Interviewer: A phenylalanine sits in a loop at the binding site of this target, an Lcl C-terminal domain-containing protein from Gammaproteobacteria, facing a 65-residue minibinder.

The target is: MKKWLLSSALLLVSTGVIAQTCSLDISRSAPNSRFVVEDSGIVKDLKTGLIWMRCPVGKTWDTAQSSCTGDSAEFLWQPALQRANDIANSPLDSLYQFAGVTNWRIPNIKELQSLIEKGCHSPALNSKVFPNFLDSGGNTTEVLWSSTAAGSGDAALVFNAKFGEVYTQEPNRAGANYAIMMVSDSK

The starting binder is: DDRRLYIIPFFDADSGIYVYRVYDEDNDFYSLTVPVEDALSDDELLDILDEKEDIIDILLDDDDL

Modelled complex:
Amino acid sequence: MKKWLLSSALLLVSTGVIAQTCSLDISRSAPNSRFVVEDSGIVKDLKTGLIWMRCPVGKTWDTAQSSCTGDSAEFLWQPALQRANDIANSPLDSLYQFAGVTNWRIPNIKELQSLIEKGCHSPALNSKVFPNFLDSGGNTTEVLWSSTAAGSGDAALVFNAKFGEVYTQEPNRAGANYAIMMVSDSK
Amino acid sequence: DDRRLYIIPFFDADSGIYVYRVYDEDNDFYSLTVPVEDALSDDELLDILDEKEDIIDILLDDDDL
């Protein structure tokens, strides 16, 4: 009778998924119970009454995986505002009336700020409600345009979704190509 | 100032960035996040918050929500 000792070290090479980092000592400001998610790729925030796309523009909601796939689209501020207008008003836009919502727009900075999970970063959002929201790799953007103007209207406020930082951005500066996240007041 | 501000310090090991999140106990939607390459003292963080007064004023404006 021969004994075979099989020692199998299965090395799984995984593509890196950035795990959200959370403090266990902080009460959740954006808990799962605050949100009503839909398989269509939208979510209702019960605290604000707002409806959000779960993916940034450019990523695709994958219903089977309940996740965002692909890479986000990047825009300077004026092109970002134009894309939002196309989503709202052009039947040729791929996101026109997404999930039956007819009034998609770019959020203001306070609306973006309202999504912060104060005890977490990477992303600073609820990562179960907004799964795989951040891009990976060096060409990725983690910054979102808001509709909020700053200064004399020659800057816009942006939201870094990884850390939750808000800062001013000159809208036409080379390299200020950021993503957008769509919001609606109602269906 | 009689406003209480709470500081949540994070360290992101992948980037080597310290992240300080400052939030207001009395305003559910207010927070300010300060990512920096070096750890900050409380005085250094307060100096940065003073520099960000214009953003803080926008975030504290009640008219938008």
């Amino acid at each position: 009778m021969k004994k075979w000792l099989l020692s199998s070290a299965l090395l799984l090479v995984s593509t890196g998924v950035i795990a959200q980092t959370c403090s266990l000592d902080i009460s959740r400001s954006a808990p799962n119970s605050r949100f009503v998610v839909e398989d269509s790729g939208i979510v209702k925030d019960l605290k604000t009454g707002l409806i959000w796309m779960r993916c940034p523009v450019g990523k695709t909601w994958d219903t089977a995986q309940s996740s965002c796939t692909g890479d986000s689209a990047e825009f300077l501020w004026q092109p970002a505002l134009q894309r939002a207008n196309d989503i709202a008003n052009s039947p040729l836009d791929s996101l026109y009336q997404f999930a039956g919502v007819t009034n998609w727009r770019i959020p203001n900075i306070k609306e973006l700020q309202s999504l912060i999970e104060k005890g977490c970063h990477s992303p600073a959002l609820n990562s179960k409600v907004f799964p795989n929201f951040l891009d990976s790799g060096g060409n990725t953007t983690e910054v979102l345009w808001s509709s909020t103007a700053a200064g004399s209207g020659d800057a816009a406020l942006v939201f870094n979704a990884k850390f939750g930082e808000v800062y001013t951005q000159e809208p036409n500066r080379a390299g200020a190509n950021y993503a957008i996240m769509m919001v609606s007041d109602s269906k | 100032d009689d406003r209480r501000l709470y500081i949540i310090p994070f360290f992101d090991a992948d980037s080597g960035i310290y992240v300080y999140r400052v939030y207001d106990e009395d305003n559910d939607f207010y927070s300010l996040t300060v990512p920096v390459e070096d750890a900050l003292s409380d005085d250094e963080l307060l100096d940065i918050l003073d520099e960000k007064e214009d953003i803080i004023d926008i975030l504290l404006d009640d008219d938008d929500l």

What surrounds that ring?

Designer: That is target F163, and binder D12, I17, V19 and T33 all rest against it. Binder R21 hydrogen-bonds to its backbone and to that of target E117, K118 and C120. These structures and all effects on binding are a model's predictions, presumably reasonable guesses, and none is measured.

Interviewer: Each step changes the reference, meaning the best design so far. What does I55D do?

Designer: I55, in the binder's helix, lies against target V166. With aspartate, predicted binding is reduced, and no reliable pose emerges. A charged group probably makes a poor partner for valine's hydrocarbon side chain.

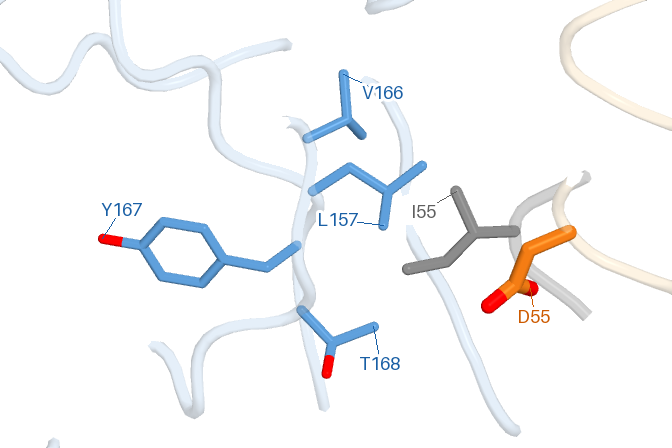
I55D is drawn on the reference pose near target L157 and V166, with the old side chain gray, the new one orange and target residues blue. Each close-up shows one of several predicted models, with close polar atoms joined by dashes; a bond that most other predictions lack is treated as absent in the text.

Interviewer: What about F10Y/F29Y/L65I?

Designer: F10, on the binder's first strand, covers target G119, C120 and H121. F29 grazes target Q113, and the terminal L65 touches target K110. The variant ranks lower. Y10 hydrogen-bonds to the target backbone at K118 and G119 but leaves C120, Y29 makes a backbone hydrogen bond with Q113, and I65 keeps K110. Binder R21 stops packing against K118, which may offset the new bonds, though no single change can be blamed.

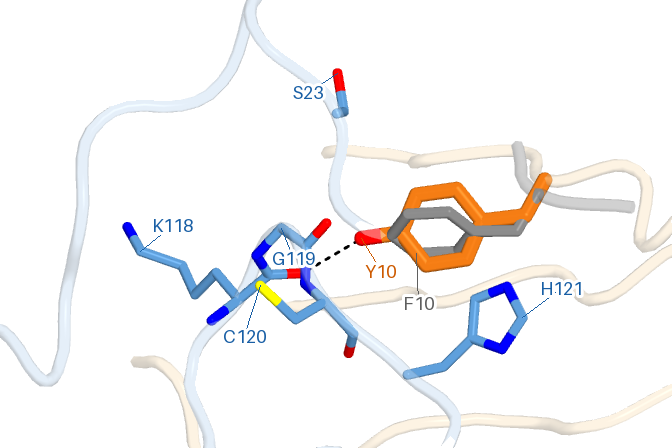
F10Y is shown beside target K118, G119, C120 and H121.

Interviewer: And S31Q?

Designer: S31, on the binder's third strand, has no lasting contact with the target. Predicted affinity falls. Glutamine reaches target I116 and K118 and forms a backbone hydrogen bond with Q113, but binder D12 loses its salt bridge to target K162. Fitting the longer side chain may disturb the interface elsewhere.

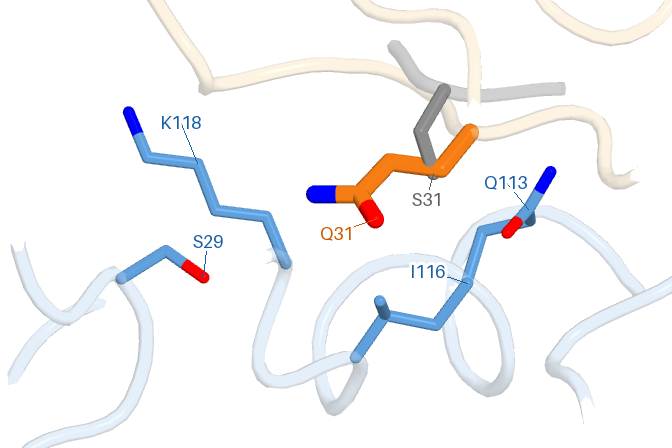
S31Q appears with target Q113, I116 and K118.

Interviewer: How does L32H/I55K/L59T fare?

Designer: Binder L32 has no steady partner, I55 meets target V166, and L59 rests on target I109 and Q113. The predicted effect is strongly negative, and the binder cannot be placed with confidence. Making three hydrophobic residues polar could weaken both the helix's contact face and the binder's own fold.

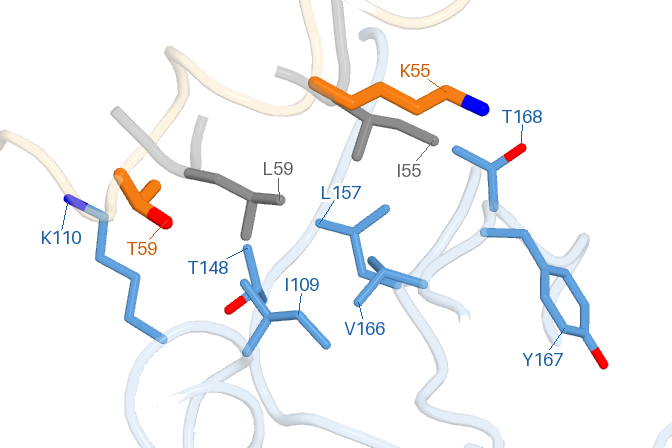
L59T and I55K are overlaid on the reference pose near target I109, K110 and V166.

Interviewer: What happens with T33L/I55W/L60Y?

Designer: Binder T33 lies against target F163 and E165, I55 against V166, and L60 just brushes K110. Predicted affinity falls sharply, leaving no dependable pose. All three side chains grow, so crowding is plausible, although their effects cannot be separated.

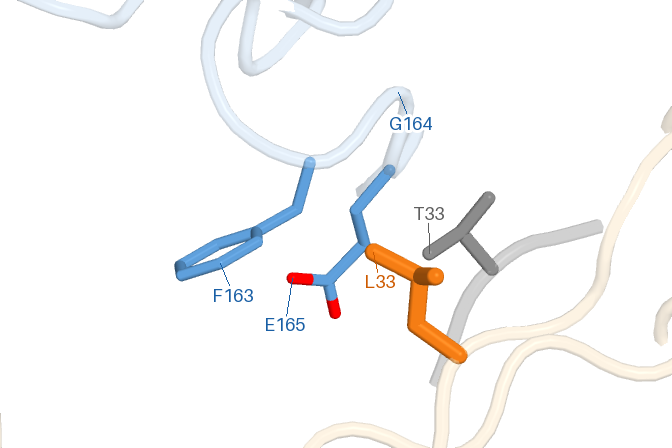
T33L is shown with target F163, G164 and E165.

Interviewer: And F11Y/I55S/I58V?

Designer: Binder F11 skims target H121, while I55 and I58 cover V166 and L157 on the target's strands. This design ranks lower, and its placement is uncertain. Shrinking both isoleucines may leave that hydrophobic patch poorly covered.

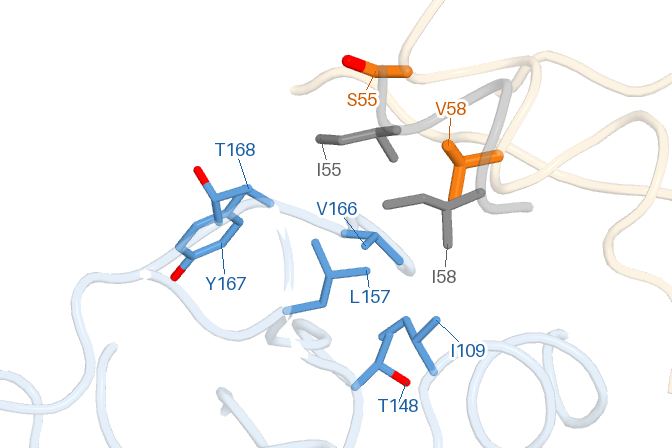
I55S and I58V are drawn near target L157 and V166.

Interviewer: What comes of F10L/V19I/I56L?

Designer: Binder F10 sits over target G119 to H121, V19 touches target F163, and I56 has no stable target contact. Predicted binding is improved, and this becomes the reference. L10 keeps G119 and H121, I19 spans H121 and F163, and L56 stays off the interface. Binder F11 gains a backbone hydrogen bond to H121, and binder P35 meets F163. A smaller residue at 10 and a larger one at 19 may fit these loops better, but the credit belongs to the set.

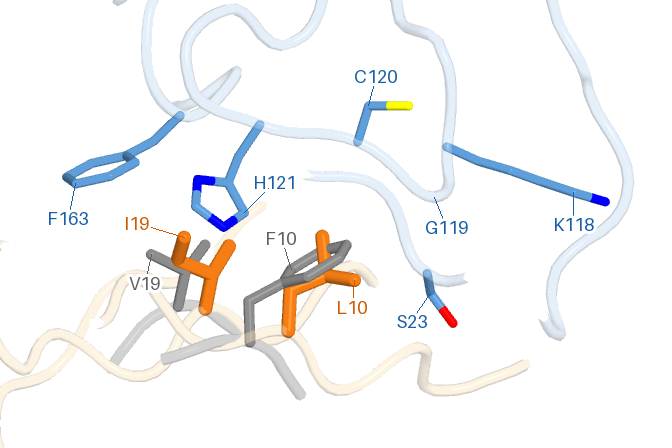
F10L and V19I are shown with target G119, H121 and F163.

Interviewer: What does D28L do?

Designer: In this reference, binder D28 forms a salt bridge with target K47. Replacing it has a negative predicted effect. The pose shifts, L28 settles against target Q113 and I116, and binder S31 and T33 gain hydrogen bonds to target G164 and E165. However, the K47 bridge goes, as does the one between binder D12 and target K162, and binder R21 and F29 lose packing. Those losses seem to outweigh the gains.

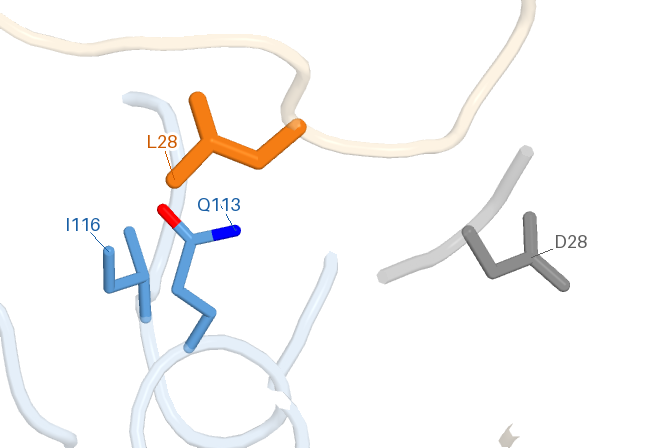
D28L appears near target Q113 and I116, with the old binder laid onto the new pose.

Interviewer: And R21M/F29L/L60Q?

Designer: R21, on the binder's second strand, makes its backbone bonds and leans on target I116 and K118. Binder F29 now touches target T48 and S114, while L60 has no firm contact. The variant ranks far lower, without a credible pose. Methionine cannot donate arginine's side-chain hydrogen bonds, a likely cause, though the other changes may contribute.

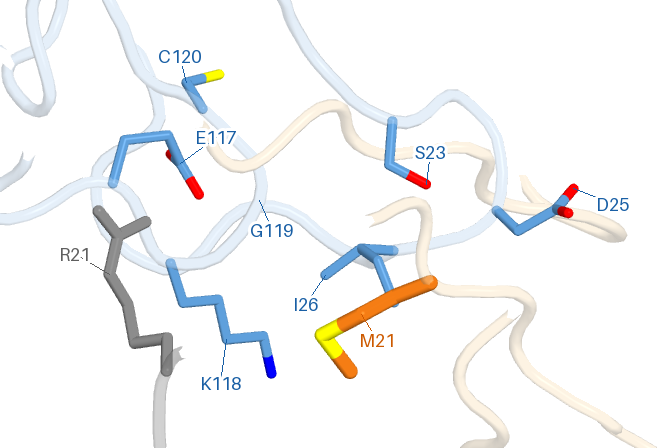
R21M is overlaid on the reference pose beside target E117, K118, G119 and C120.

Interviewer: How about L10V/R21Y/I55L?

Designer: Binder L10 contacts target G119 and H121, R21 holds the same loop, and I55 touches target V166 and Y167. Predicted binding is greatly reduced, and no trustworthy arrangement appears. Tyrosine's single hydroxyl probably cannot replace arginine's several donors. The two milder changes cannot be judged separately.

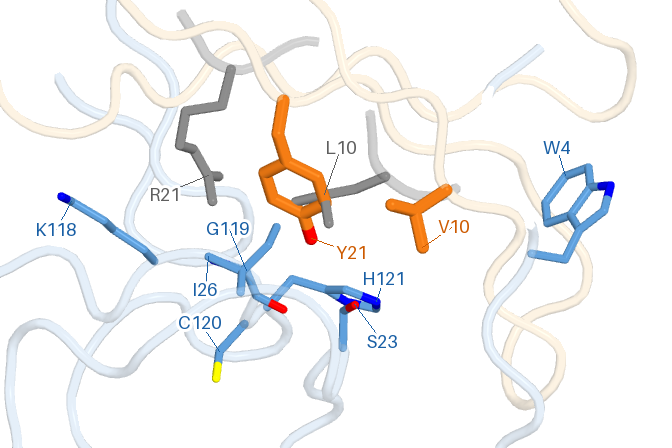
R21Y and L10V are shown with target K118, G119, C120 and H121.

Interviewer: What about L65F?

Designer: L65, at the binder's tip, rests on target K110. Predicted binding is essentially unchanged, so the reference stays. The ring also reaches target T48, E111 and S114, but contacts made by a potentially mobile chain end may be worth little.

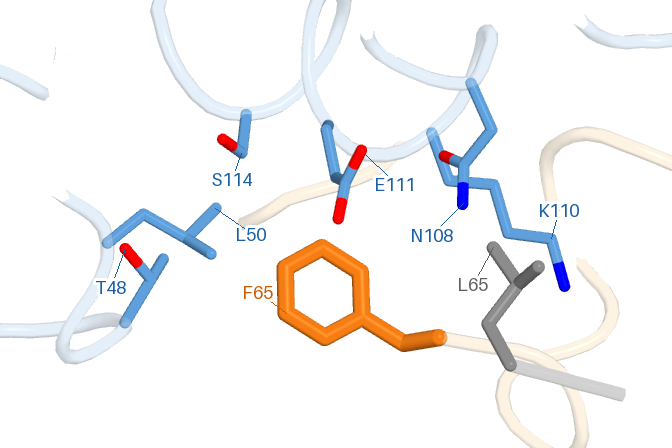
L65F is drawn among target T48, K110, E111 and S114.

Interviewer: And F11Y/L32F/L59V?

Designer: Binder F11 bonds through its backbone to target H121, L32 grazes target Q113, and L59 meets I109 and Q113. Predicted affinity rises, and all three changes carry forward. Y11 keeps the bond, F32 has no steady target contact, and V59 retains just I109. The pose moves, bringing binder L65 onto target T48 and breaking binder D28's salt bridge to target K47. These contacts do not explain the gain.

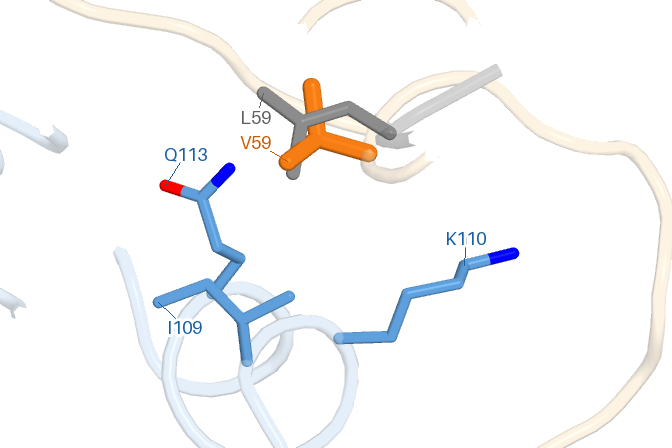
L59V is shown beside target I109, K110 and Q113.

Interviewer: What follows from R21E/F29A/S31D?

Designer: Binder R21 still has its four backbone partners, F29 lightly touches target S29 and Q113, and S31 has no regular partner. The predicted effect is heavily negative, with no well-defined pose. Glutamate offers acceptors where the target's backbone carbonyls presumably need donors. That fits the other R21 replacements, though each comes with additional changes.

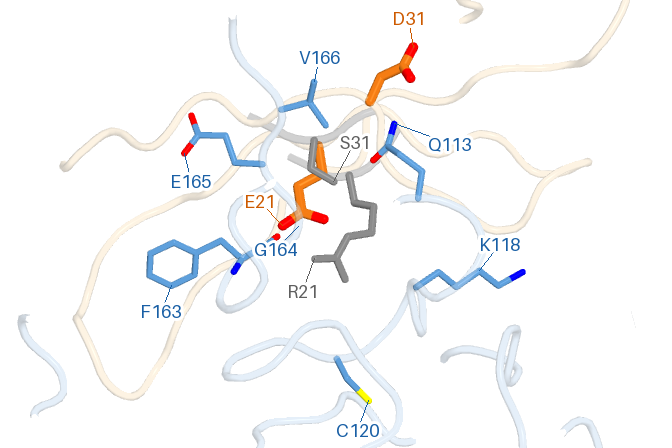
R21E and S31D are overlaid on the reference pose near target K118, C120, F163 and G164.

Interviewer: How does I17A/Y30N/I58W turn out?

Designer: Binder I17 lies against target F163, Y30 has no persistent target contact, and I58 covers target L157. Predicted affinity drops steeply. A17 no longer reaches F163, and N30 finds no partner. W58 keeps L157 and adds target T148, while binder L65 loses target E111. Uncovering F163 may be costly, but losing the tyrosine or accommodating tryptophan could matter too.

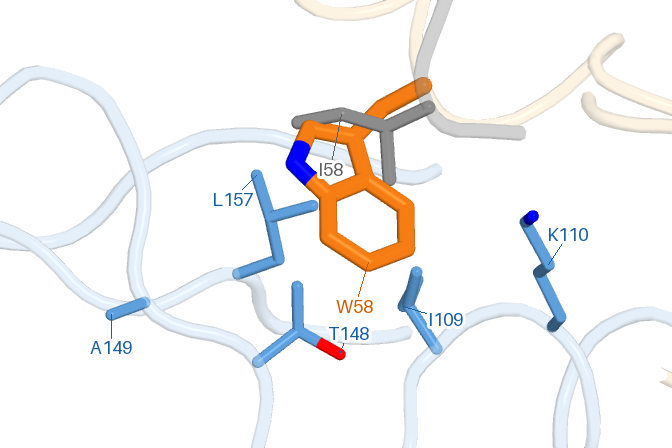
I58W appears with target T148 and L157.

Interviewer: And D28N?

Designer: Binder D28 now has no steady contact with the target. With asparagine the design ranks higher and becomes the reference. The pose shifts, and N28 only brushes target K110, too little to explain the result. Removing an unpaired charge from a very acidic binder may help. Unlike the earlier leucine, asparagine stays polar and has no salt bridge to give up.

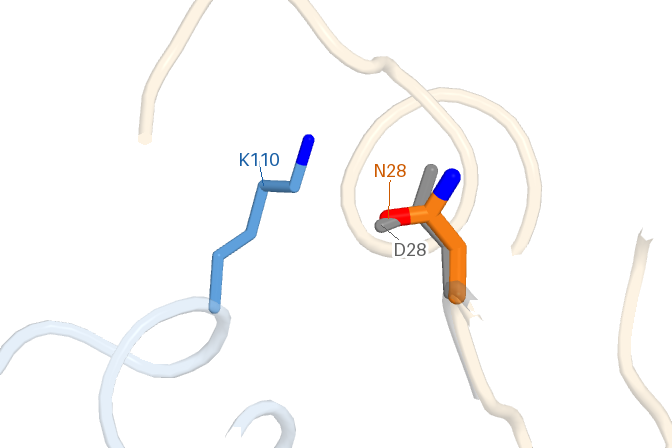
D28N is shown near target K110.

Interviewer: Which design is best overall?

Designer: That one, carrying F10L/F11Y/V19I/D28N/L32F/I56L/L59V. It ranks far higher than the start, and its interface is predicted with confidence.

Its sequence is: DDRRLYIIPLYDADSGIYIYRVYDEDNNFYSFTVPVEDALSDDELLDILDEKEDILDIVLDDDDL

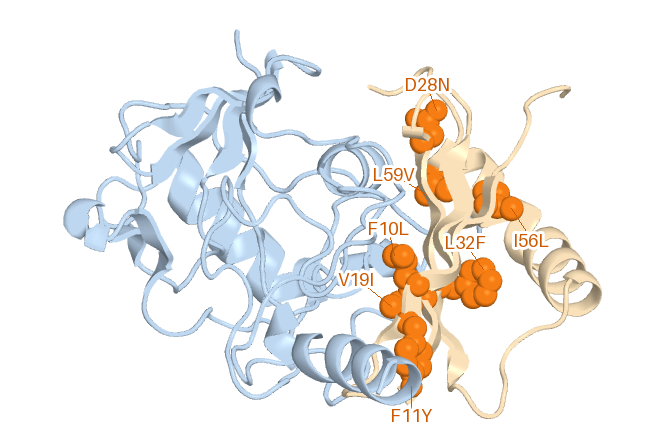
The whole final complex shows the target in pale blue, the binder in pale orange and the side chains that differ from the start as orange spheres.

Interviewer: So what does this target want from a binder?

Designer: The predictions favor arginine at binder position 21, bonding to the target backbone at E117, K118, C120 and F163. They favor aliphatic side chains around the target's loops, with binder I17 and I19 against F163, L10 against G119, and I8 against I26 and K118.

Small polar residues suit binder positions 31 and 33. In the best model, S31 bonds to the target backbone at G164 and V166, and T33 to E165, while the neighbouring aromatics F29 and Y30 cover target I116 and V166, respectively. Neutral asparagine is preferred at binder 28 once the salt bridge is gone.

In the binder's helix, the predictions favor moderately sized hydrophobic residues, with I58 on target L157 and V59 on target I109. I55 is worth keeping, although it is not among the best model's main contacts: every variant replacing it loses a reliable pose, with only aspartate tested alone.

The predictions argue against replacing binder R21, putting charge at 55, glutamine at 31 or leucine at 28, and against counting on extra contacts alone to improve binding.